Scientist: The binder covers a patch of strands and loops, mixing aromatic, polar and charged side chains, on a RICIN domain-containing protein from Streptomycetaceae.

The target is: MRKRIAAAISGAALIATGLAASPASAVETQYEHVVMHNNLCWDVPNSNAYAGAQVQQYGCNGTAAQKWSWRQVDATHYEVRTALNPGLCLNNWEGGDKVGNHIKLYPCDASNADRLVNFVRTGSHGQVQPKSAWKTCISGWGGNNWGDELRLNTCMDVANQNIGEWG

The starting minibinder, 73 residues long, is: MWRIEGDTIIFEVSNGTFRYRIEGDVAYLVDQSPNVTEADLDEVNRLDEELRRSLPSPLRVTSLPEYRERRAA

Computed backbone of the complex, before any changes:
């Protein structure tokens, strides 16, 4: 690896005044909606959070059922925790990279690729993909209707996969 | 490999390039090559750790988009 070492590191100010670099601490977002380009939000049906609850898309309503905190595990992977019970995270229920897999709640586990997601950039927006998937993305299953399940589908630039409001 | 050009961090990995813009103590993903793999993401994470060990103060690299106000219709 080639750094721009000579100029950046030889900047004596870094040595004279700086603290030693430290690992970035885990950072999490505030609990906010995840709004897709179809104007629907990720939602826990009936505000009933339990291990195995099927996550859906639903009309955005400001409730805790639709509020999620993204906790950074590393530069490219995150836990997605529901405000209803922060011990529960989005989970790739069946595992692997399979069209049709369900997105359900399950206890958070940062060591399990099924409980982590990455962001797949497409131009000025992107889709969300479990770490255990590489060709499929979280999608409203069947279209753009209230109550459609969130499931994995082939990643594509469509309204029921694209994240609209992010922070 | 990694480098910094002005306010941009560039990570070059096996199947592409990831670019992050530094905004204060956070660097936000602003561009990435298509068709990258989990191995490429693992390399980004390793390069991020190497970069941060060389900095005088913490810098958080995030692939989440920069926070913005309500998107205009």
């Amino acid at each position: 690896m080639r750094k721009r070492i000579a100029a950046a590191i030889s900047g004596a100010a870094l040595i004279a005044t700086g603290l030693a670099a430290s690992p970035a601490s885990a950072v999490e977002t505030q609990y906010e909606h995840v709004v897709m380009h179809n104007n629907l939000c990720w939602d826990v049906p009936n505000s009933n959070a339990y291990a195995g609850a099927q996550v859906q898309q639903y009309g955005c309503n400001g409730t805790a059922a639709q509020k999620w905190s993204w906790r950074q595990v590393d530069a490219t992977h995150y836990e997605v925790r529901t405000a209803l019970n922060p011990g529960l995270c989005l989970n790739n229920w069946e595992g692997g990279d399979k069209v049709g897999n369900h997105i359900k709640l399950y206890p958070c586990d940062a060591s399990n690729a099924d409980r982590l997601v990455n962001f797949v950039r497409t131009g000025s927006h992107g889709q969300v993909q479990p770490k255990s998937a590489w060709k499929t993305c979280i999608s409203g299953w069947g279209g753009n209707n209230w109550g459609d399940e969130l499931r994995l589908n082939t990643c594509m630039d469509v309204a029921n996969q694209n994240i609209g409001e992010w922070g | 490999m990694w480098r910094i050009e002005g306010d941009t961090i560039i990570f070059e990995v096996s199947n592409g390039t990831f670019r992050y813009r530094i905004e204060g103590d956070v660097a936000y993903l602003v561009d990435q090559s298509p068709n990258v793999t989990e191995a490429d993401l693992d390399e980004v994470n390793r390069l991020d750790e190497e970069l941060r060990r060389s900095l005088p103060s913490p810098l958080r690299v995030t692939s989440l988009p920069e926070y913005r106000e309500r998107r205009a219709a």

Colleague: All structures and changes in binding here are computed, not measured.

Scientist: Give a verdict on the binder mutations V30D+E50P: tighter, looser or the same?

Colleague: Predicted to be much looser, with no reliable placement. Binder Val30 only grazes target Arg121, and Glu50 has no lasting contact. Proline may disrupt the first helix, though either mutation could be responsible.

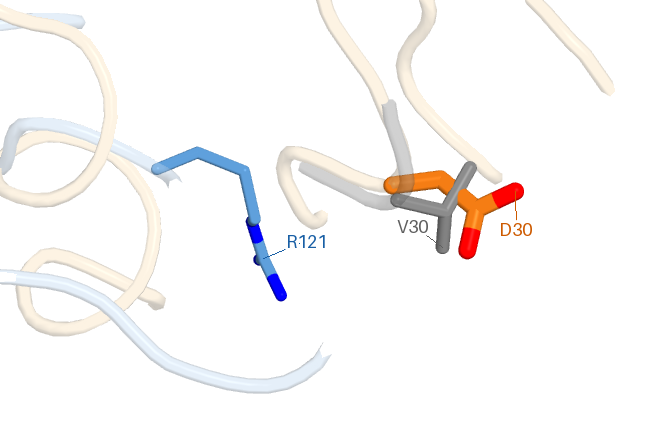
V30D overlaid on the earlier pose near target Arg121, with the old side chain gray, the new one orange and target residues blue. Each close-up shows one of several predicted models, with close polar atoms joined by dashes; some don't hold up in repeat predictions, and the text doesn't count them.

Scientist: Is L64F+Y67L worth synthesizing for tighter binding?

Colleague: No, predicted binding falls sharply and the pose becomes uncertain. Binder Leu64 nestles against target Thr29, Trp70 and Tyr78, where a rigid ring may fit poorly. Tyr67 has no steady contact, but its replacement could matter too.

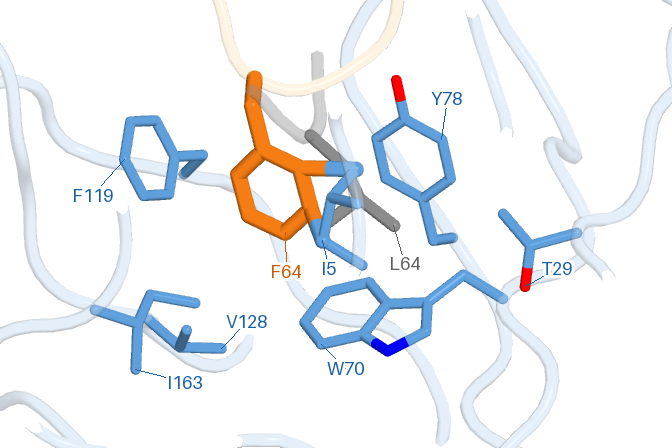
L64F with target Thr29, Trp70, Tyr78 and Phe119.

Scientist: Is N45M+R60L likely to make the binder stickier?

Colleague: No, far less sticky by prediction, without a dependable pose. Binder Asn45 hydrogen-bonds to target Asp74, Ala75 and Thr76, a network methionine cannot reproduce. Replacing Arg60, which rests on target Val27, may contribute.

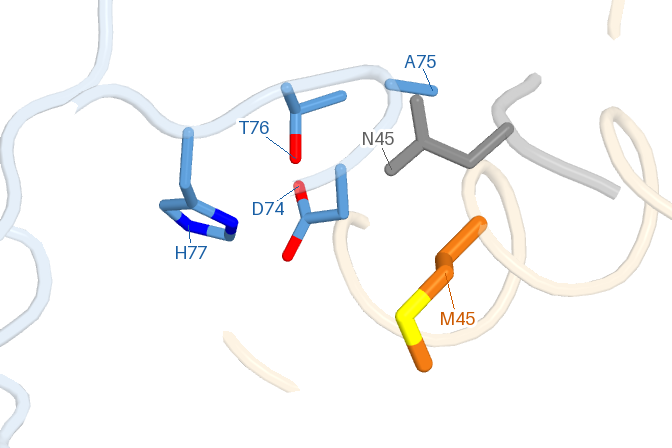
N45M beside target Asp74, Ala75, Thr76 and His77.

Scientist: Tell me if N45D+Y67W compromises binding.

Colleague: It doesn't; predicted binding strengthens greatly, making this the incumbent. Binder Asp45 keeps the hydrogen bonds to target Ala75 and Thr76 and adds His77, despite the like charge of nearby Asp74. The broad ring of Trp67 reaches target Trp70 and Ile163. The pose shifts, and binder Arg71 forms a salt bridge with target Glu32. Neither mutation can take sole credit.

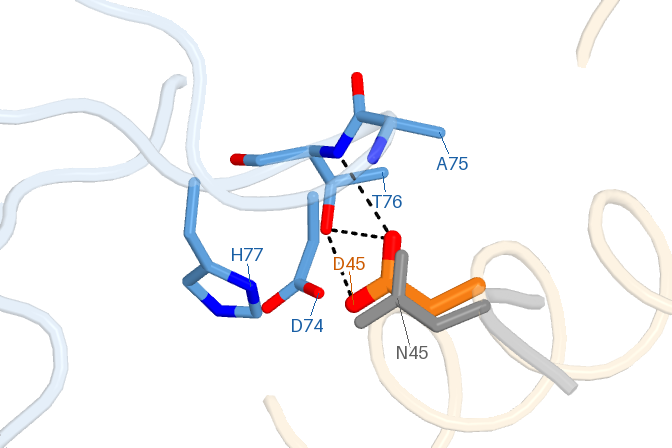
N45D beside target Asp74, Ala75, Thr76 and His77.

Scientist: What is the verdict on T8I+E38P?

Colleague: Tighter in the prediction, so both carry forward. Binder position 8 stays off the interface. Position 38, in the first helix, trades a hydrogen bond with target His77 for proline packing against Trp134. That nonpolar contact may help, though Ile8 could too. Binder Arg71 loses target Glu32.

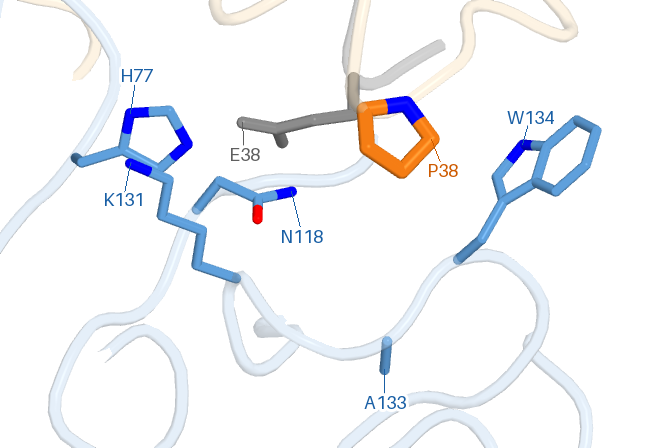
E38P with target His77, Lys131 and Trp134.

Scientist: Would D31T be worth making?

Colleague: Probably not; predicted binding is about unchanged, so the incumbent stays. Binder Asp31, on a strand, only brushes target Arg121 and threonine makes no steady contact, suggesting little is at stake.

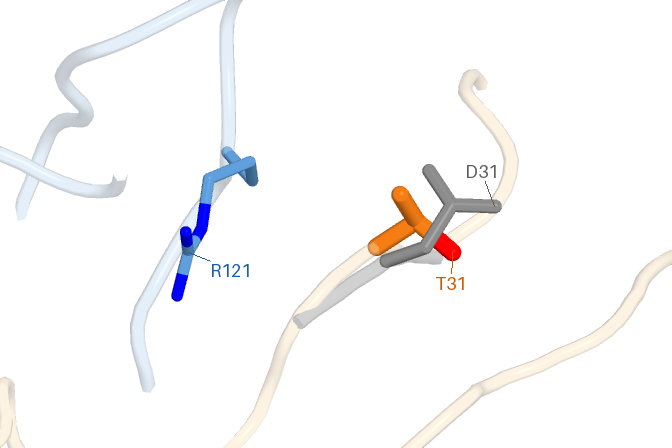
D31T near target Arg121.

Scientist: Should R68E make it stickier?

Colleague: No, it is predicted to be much less sticky, with no settled pose. Binder Arg68, in the second helix, lies against target Thr29 and hydrogen-bonds to the His33 backbone. Glutamate may be repelled by neighboring target Glu32.

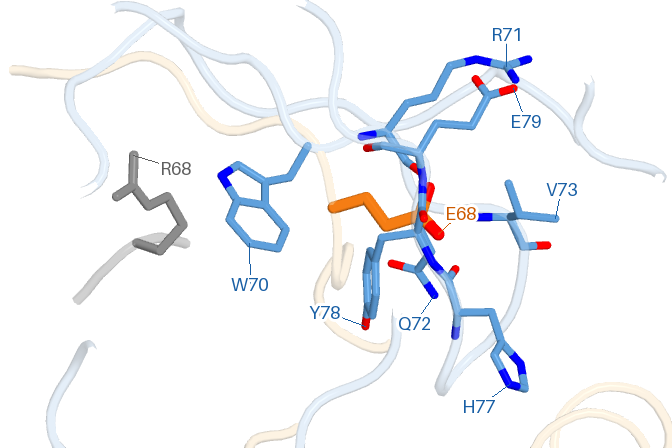
R68E overlaid on the earlier pose, with target Trp70, Gln72 and Tyr78.

Scientist: Does E49D+A73V compromise binding?

Colleague: Yes, severely, by prediction. Binder position 49 makes no steady contact either way, and the terminal residue merely loses a glancing touch on target Gln30. The contacts don't explain this drop.

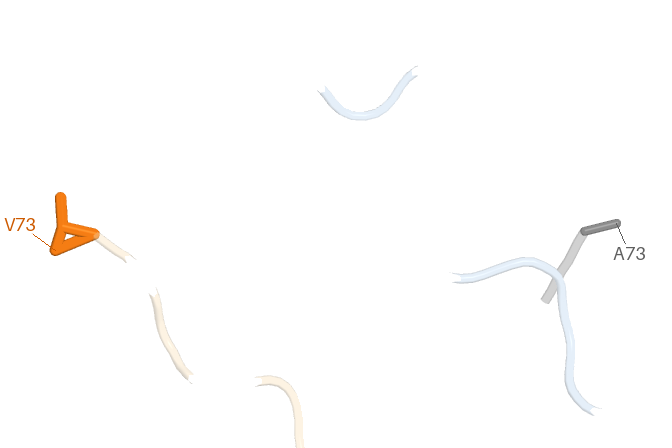
A73V with the old binder overlaid on the new pose and no target residue close enough to draw.

Scientist: Tighter, looser or the same with R68M?

Colleague: Predicted tighter, and it becomes the incumbent. Binder Met68 gives up arginine's contacts and settles against target Trp70, while binder Arg71 again touches target Glu32. Positive charge is apparently dispensable here, and a flexible nonpolar chain seems to suit the aromatic surface.

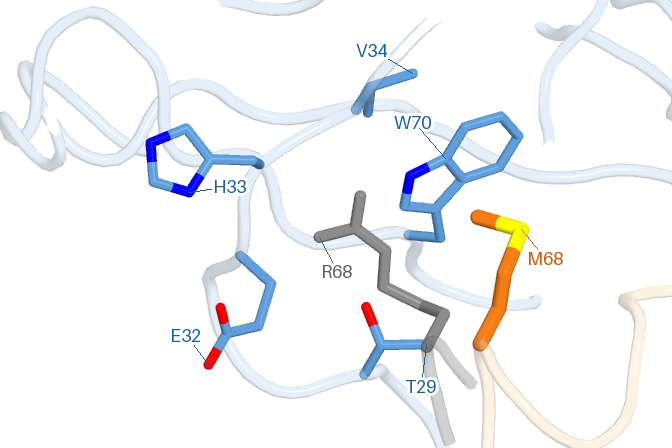
R68M with target Thr29, Glu32, His33 and Trp70.

Scientist: Is Y20D+L29F a candidate for synthesis?

Colleague: No, it is expected to bind far worse, and its placement is unclear. Binder Leu29 lies against target Arg121 and hydrogen-bonds to it through the backbone; Tyr20 skims target Thr76. Crowding at 29 or a fold disturbed by Asp20 could be the cause.

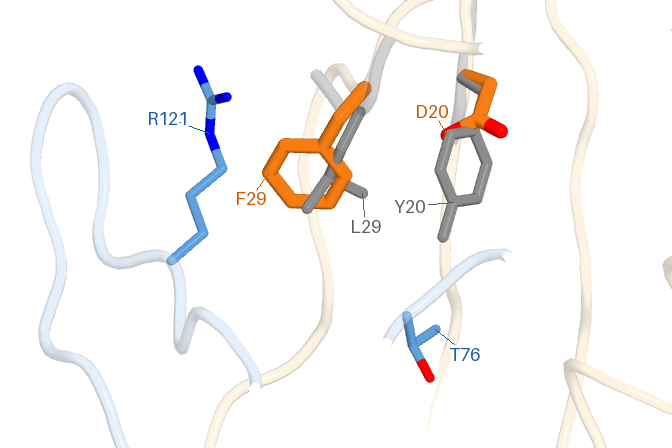
L29F and Y20D overlaid on the earlier pose, with target Thr76 and Arg121.

Scientist: Might Q32F+L64F be stickier?

Colleague: No, predicted binding is much weaker, with no trustworthy pose. Binder Gln32 leans on target Arg121, and Leu64 now sits among target Trp70, Tyr78 and Phe119. Phenylalanine at 64 is again suspect, though again accompanied by another mutation.

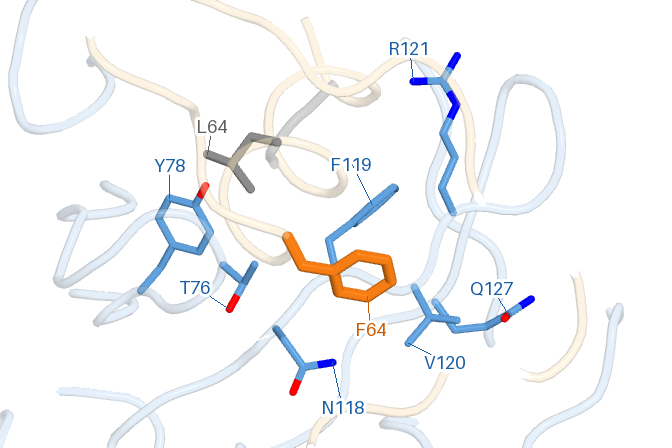
L64F overlaid on the earlier pose, with target Tyr78, Phe119 and Arg121.

Scientist: Tell me whether L41M+L64R harms binding.

Colleague: No, predicted binding is about the same, and the incumbent stands. Binder Met41 covers target Thr76 and Asn118 as leucine does. Arg64 keeps the aromatic packing and adds a salt bridge to target Glu32, perhaps because it can flex. But the pose shifts, and binder Gln32 and Arg71 lose contacts, possibly offsetting any gain.

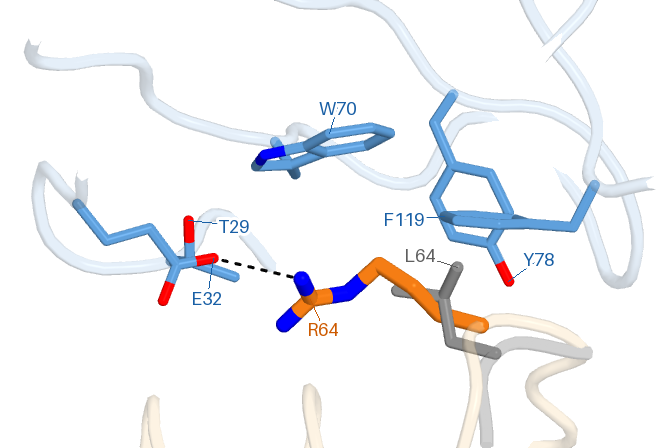
L64R with the old binder overlaid on the new pose, among target Glu32, Trp70, Tyr78 and Phe119.

Scientist: Your verdict on E69M?

Colleague: Much looser, as modelled. Binder Glu69 has no steady contact, and methionine just grazes target Val27, Glu28 and Thr29. The binder shifts, gaining contacts that include a salt bridge from its Asp31 to target Arg121. However, hydrogen bonds from binder Leu29 to target Arg121 and binder Asp45 to target His77 disappear, and these may matter more.

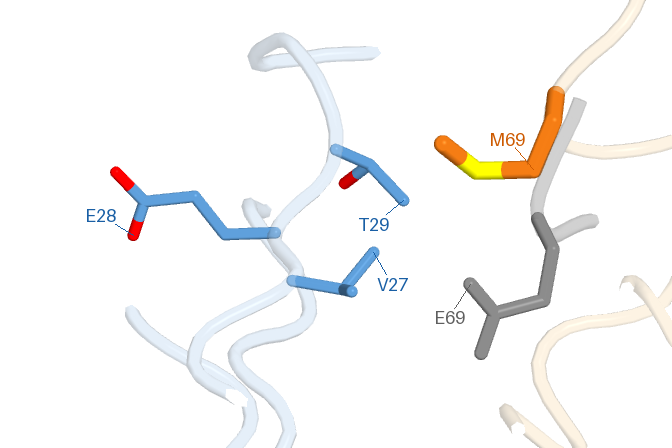
E69M near target Val27, Glu28 and Thr29.

Scientist: Is R60Y+M68Q worth synthesizing?

Colleague: No, its predicted binding is far weaker. Binder position 60 exchanges a hydrogen bond with target Gln72 for packing on Ser25, and polar Gln68 leaves target Trp70. The pose moves, also breaking binder Leu29's hydrogen bond to target Arg121. Any of these losses could contribute.

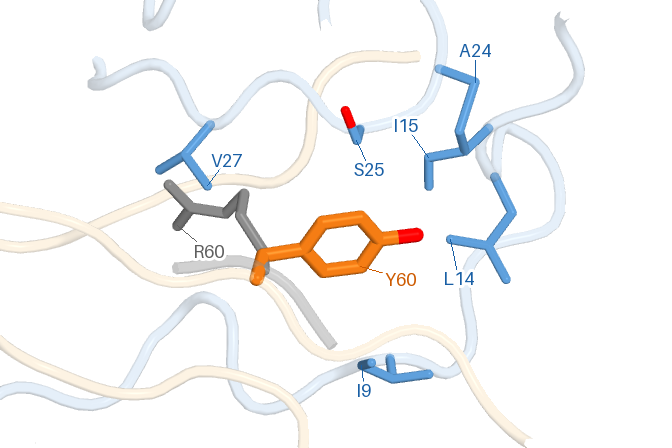
R60Y with the old binder overlaid on the new pose, near target Ala24, Ser25 and Val27.

Scientist: Could L29Y+M68F make it stickier?

Colleague: No, far less sticky in the prediction, with no convincing pose. Rings replace the binder's flexible chains against target Arg121 and Trp70. Either may be too bulky, but the pairing leaves that unresolved.

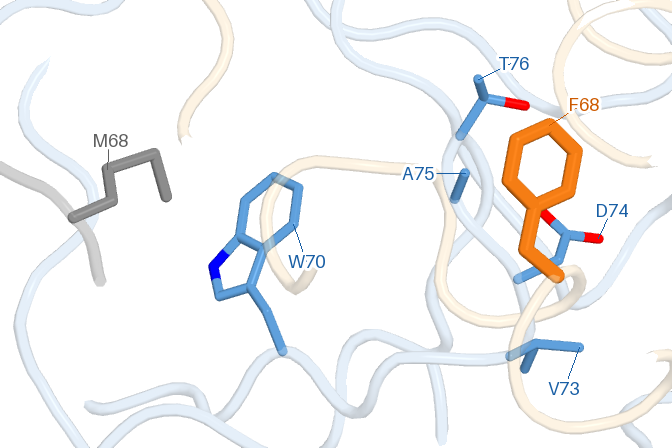
M68F overlaid on the earlier pose, with target Trp70, Asp74 and Thr76.

Scientist: Does V44A+R60E compromise binding?

Colleague: Yes, it is predicted to weaken. Binder Ala44 scarcely reaches target Thr76, and Glu60 leaves target Gln72 for Val27. Binder Pro65 also loses target Phe119. New hydrogen bonds from binder Thr62 and Ser63 apparently don't compensate.

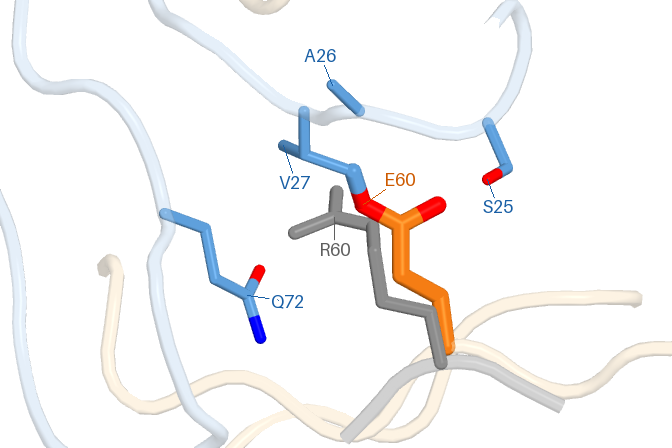
R60E near target Ser25, Val27 and Gln72.

Scientist: Which design is best overall?

Colleague: The incumbent, carrying T8I+E38P+N45D+Y67W+R68M, has a confidently modelled interface and far stronger predicted binding than the start.

Its sequence is: MWRIEGDIIIFEVSNGTFRYRIEGDVAYLVDQSPNVTPADLDEVDRLDEELRRSLPSPLRVTSLPEWMERRAA

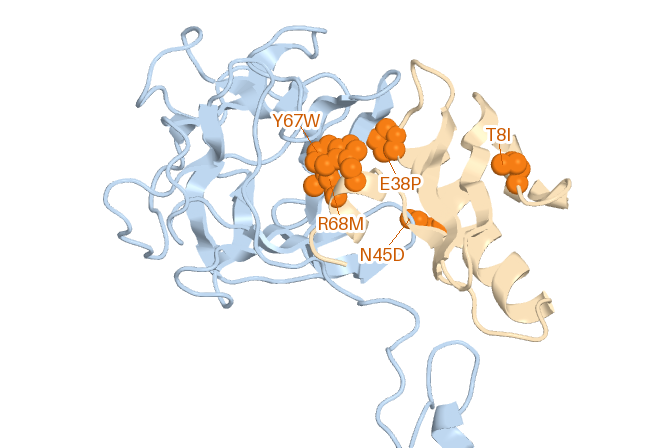
The final complex, with the target pale blue, the binder pale orange and mutated side chains as orange spheres.

Scientist: What does this target want from a binder?

Colleague: The predictions favor a short hydrogen-bonding side chain at binder 45 against the target's Ala75 to His77 loop, flanked by nonpolar residues at 41 and 44, with Pro38 on target Trp134. Binder residues 60 to 64 supply hydrogen bonds to target Gln72, Ala75 and Tyr78, many through the backbone, and Leu29 holds target Arg121.

Against target Trp70, Tyr78 and Phe119, they favor non-aromatic packing from binder Leu64, Pro65 and Met68. Binder Trp67 ends up beside target Gly164 and Glu165.

They disfavor glutamate at binder 68 and methionine at 69. Less certainly, since these mutations come in pairs, they argue against aromatic rings at 29, 64 and 68, proline at 50, methionine at 45, and replacing Arg60.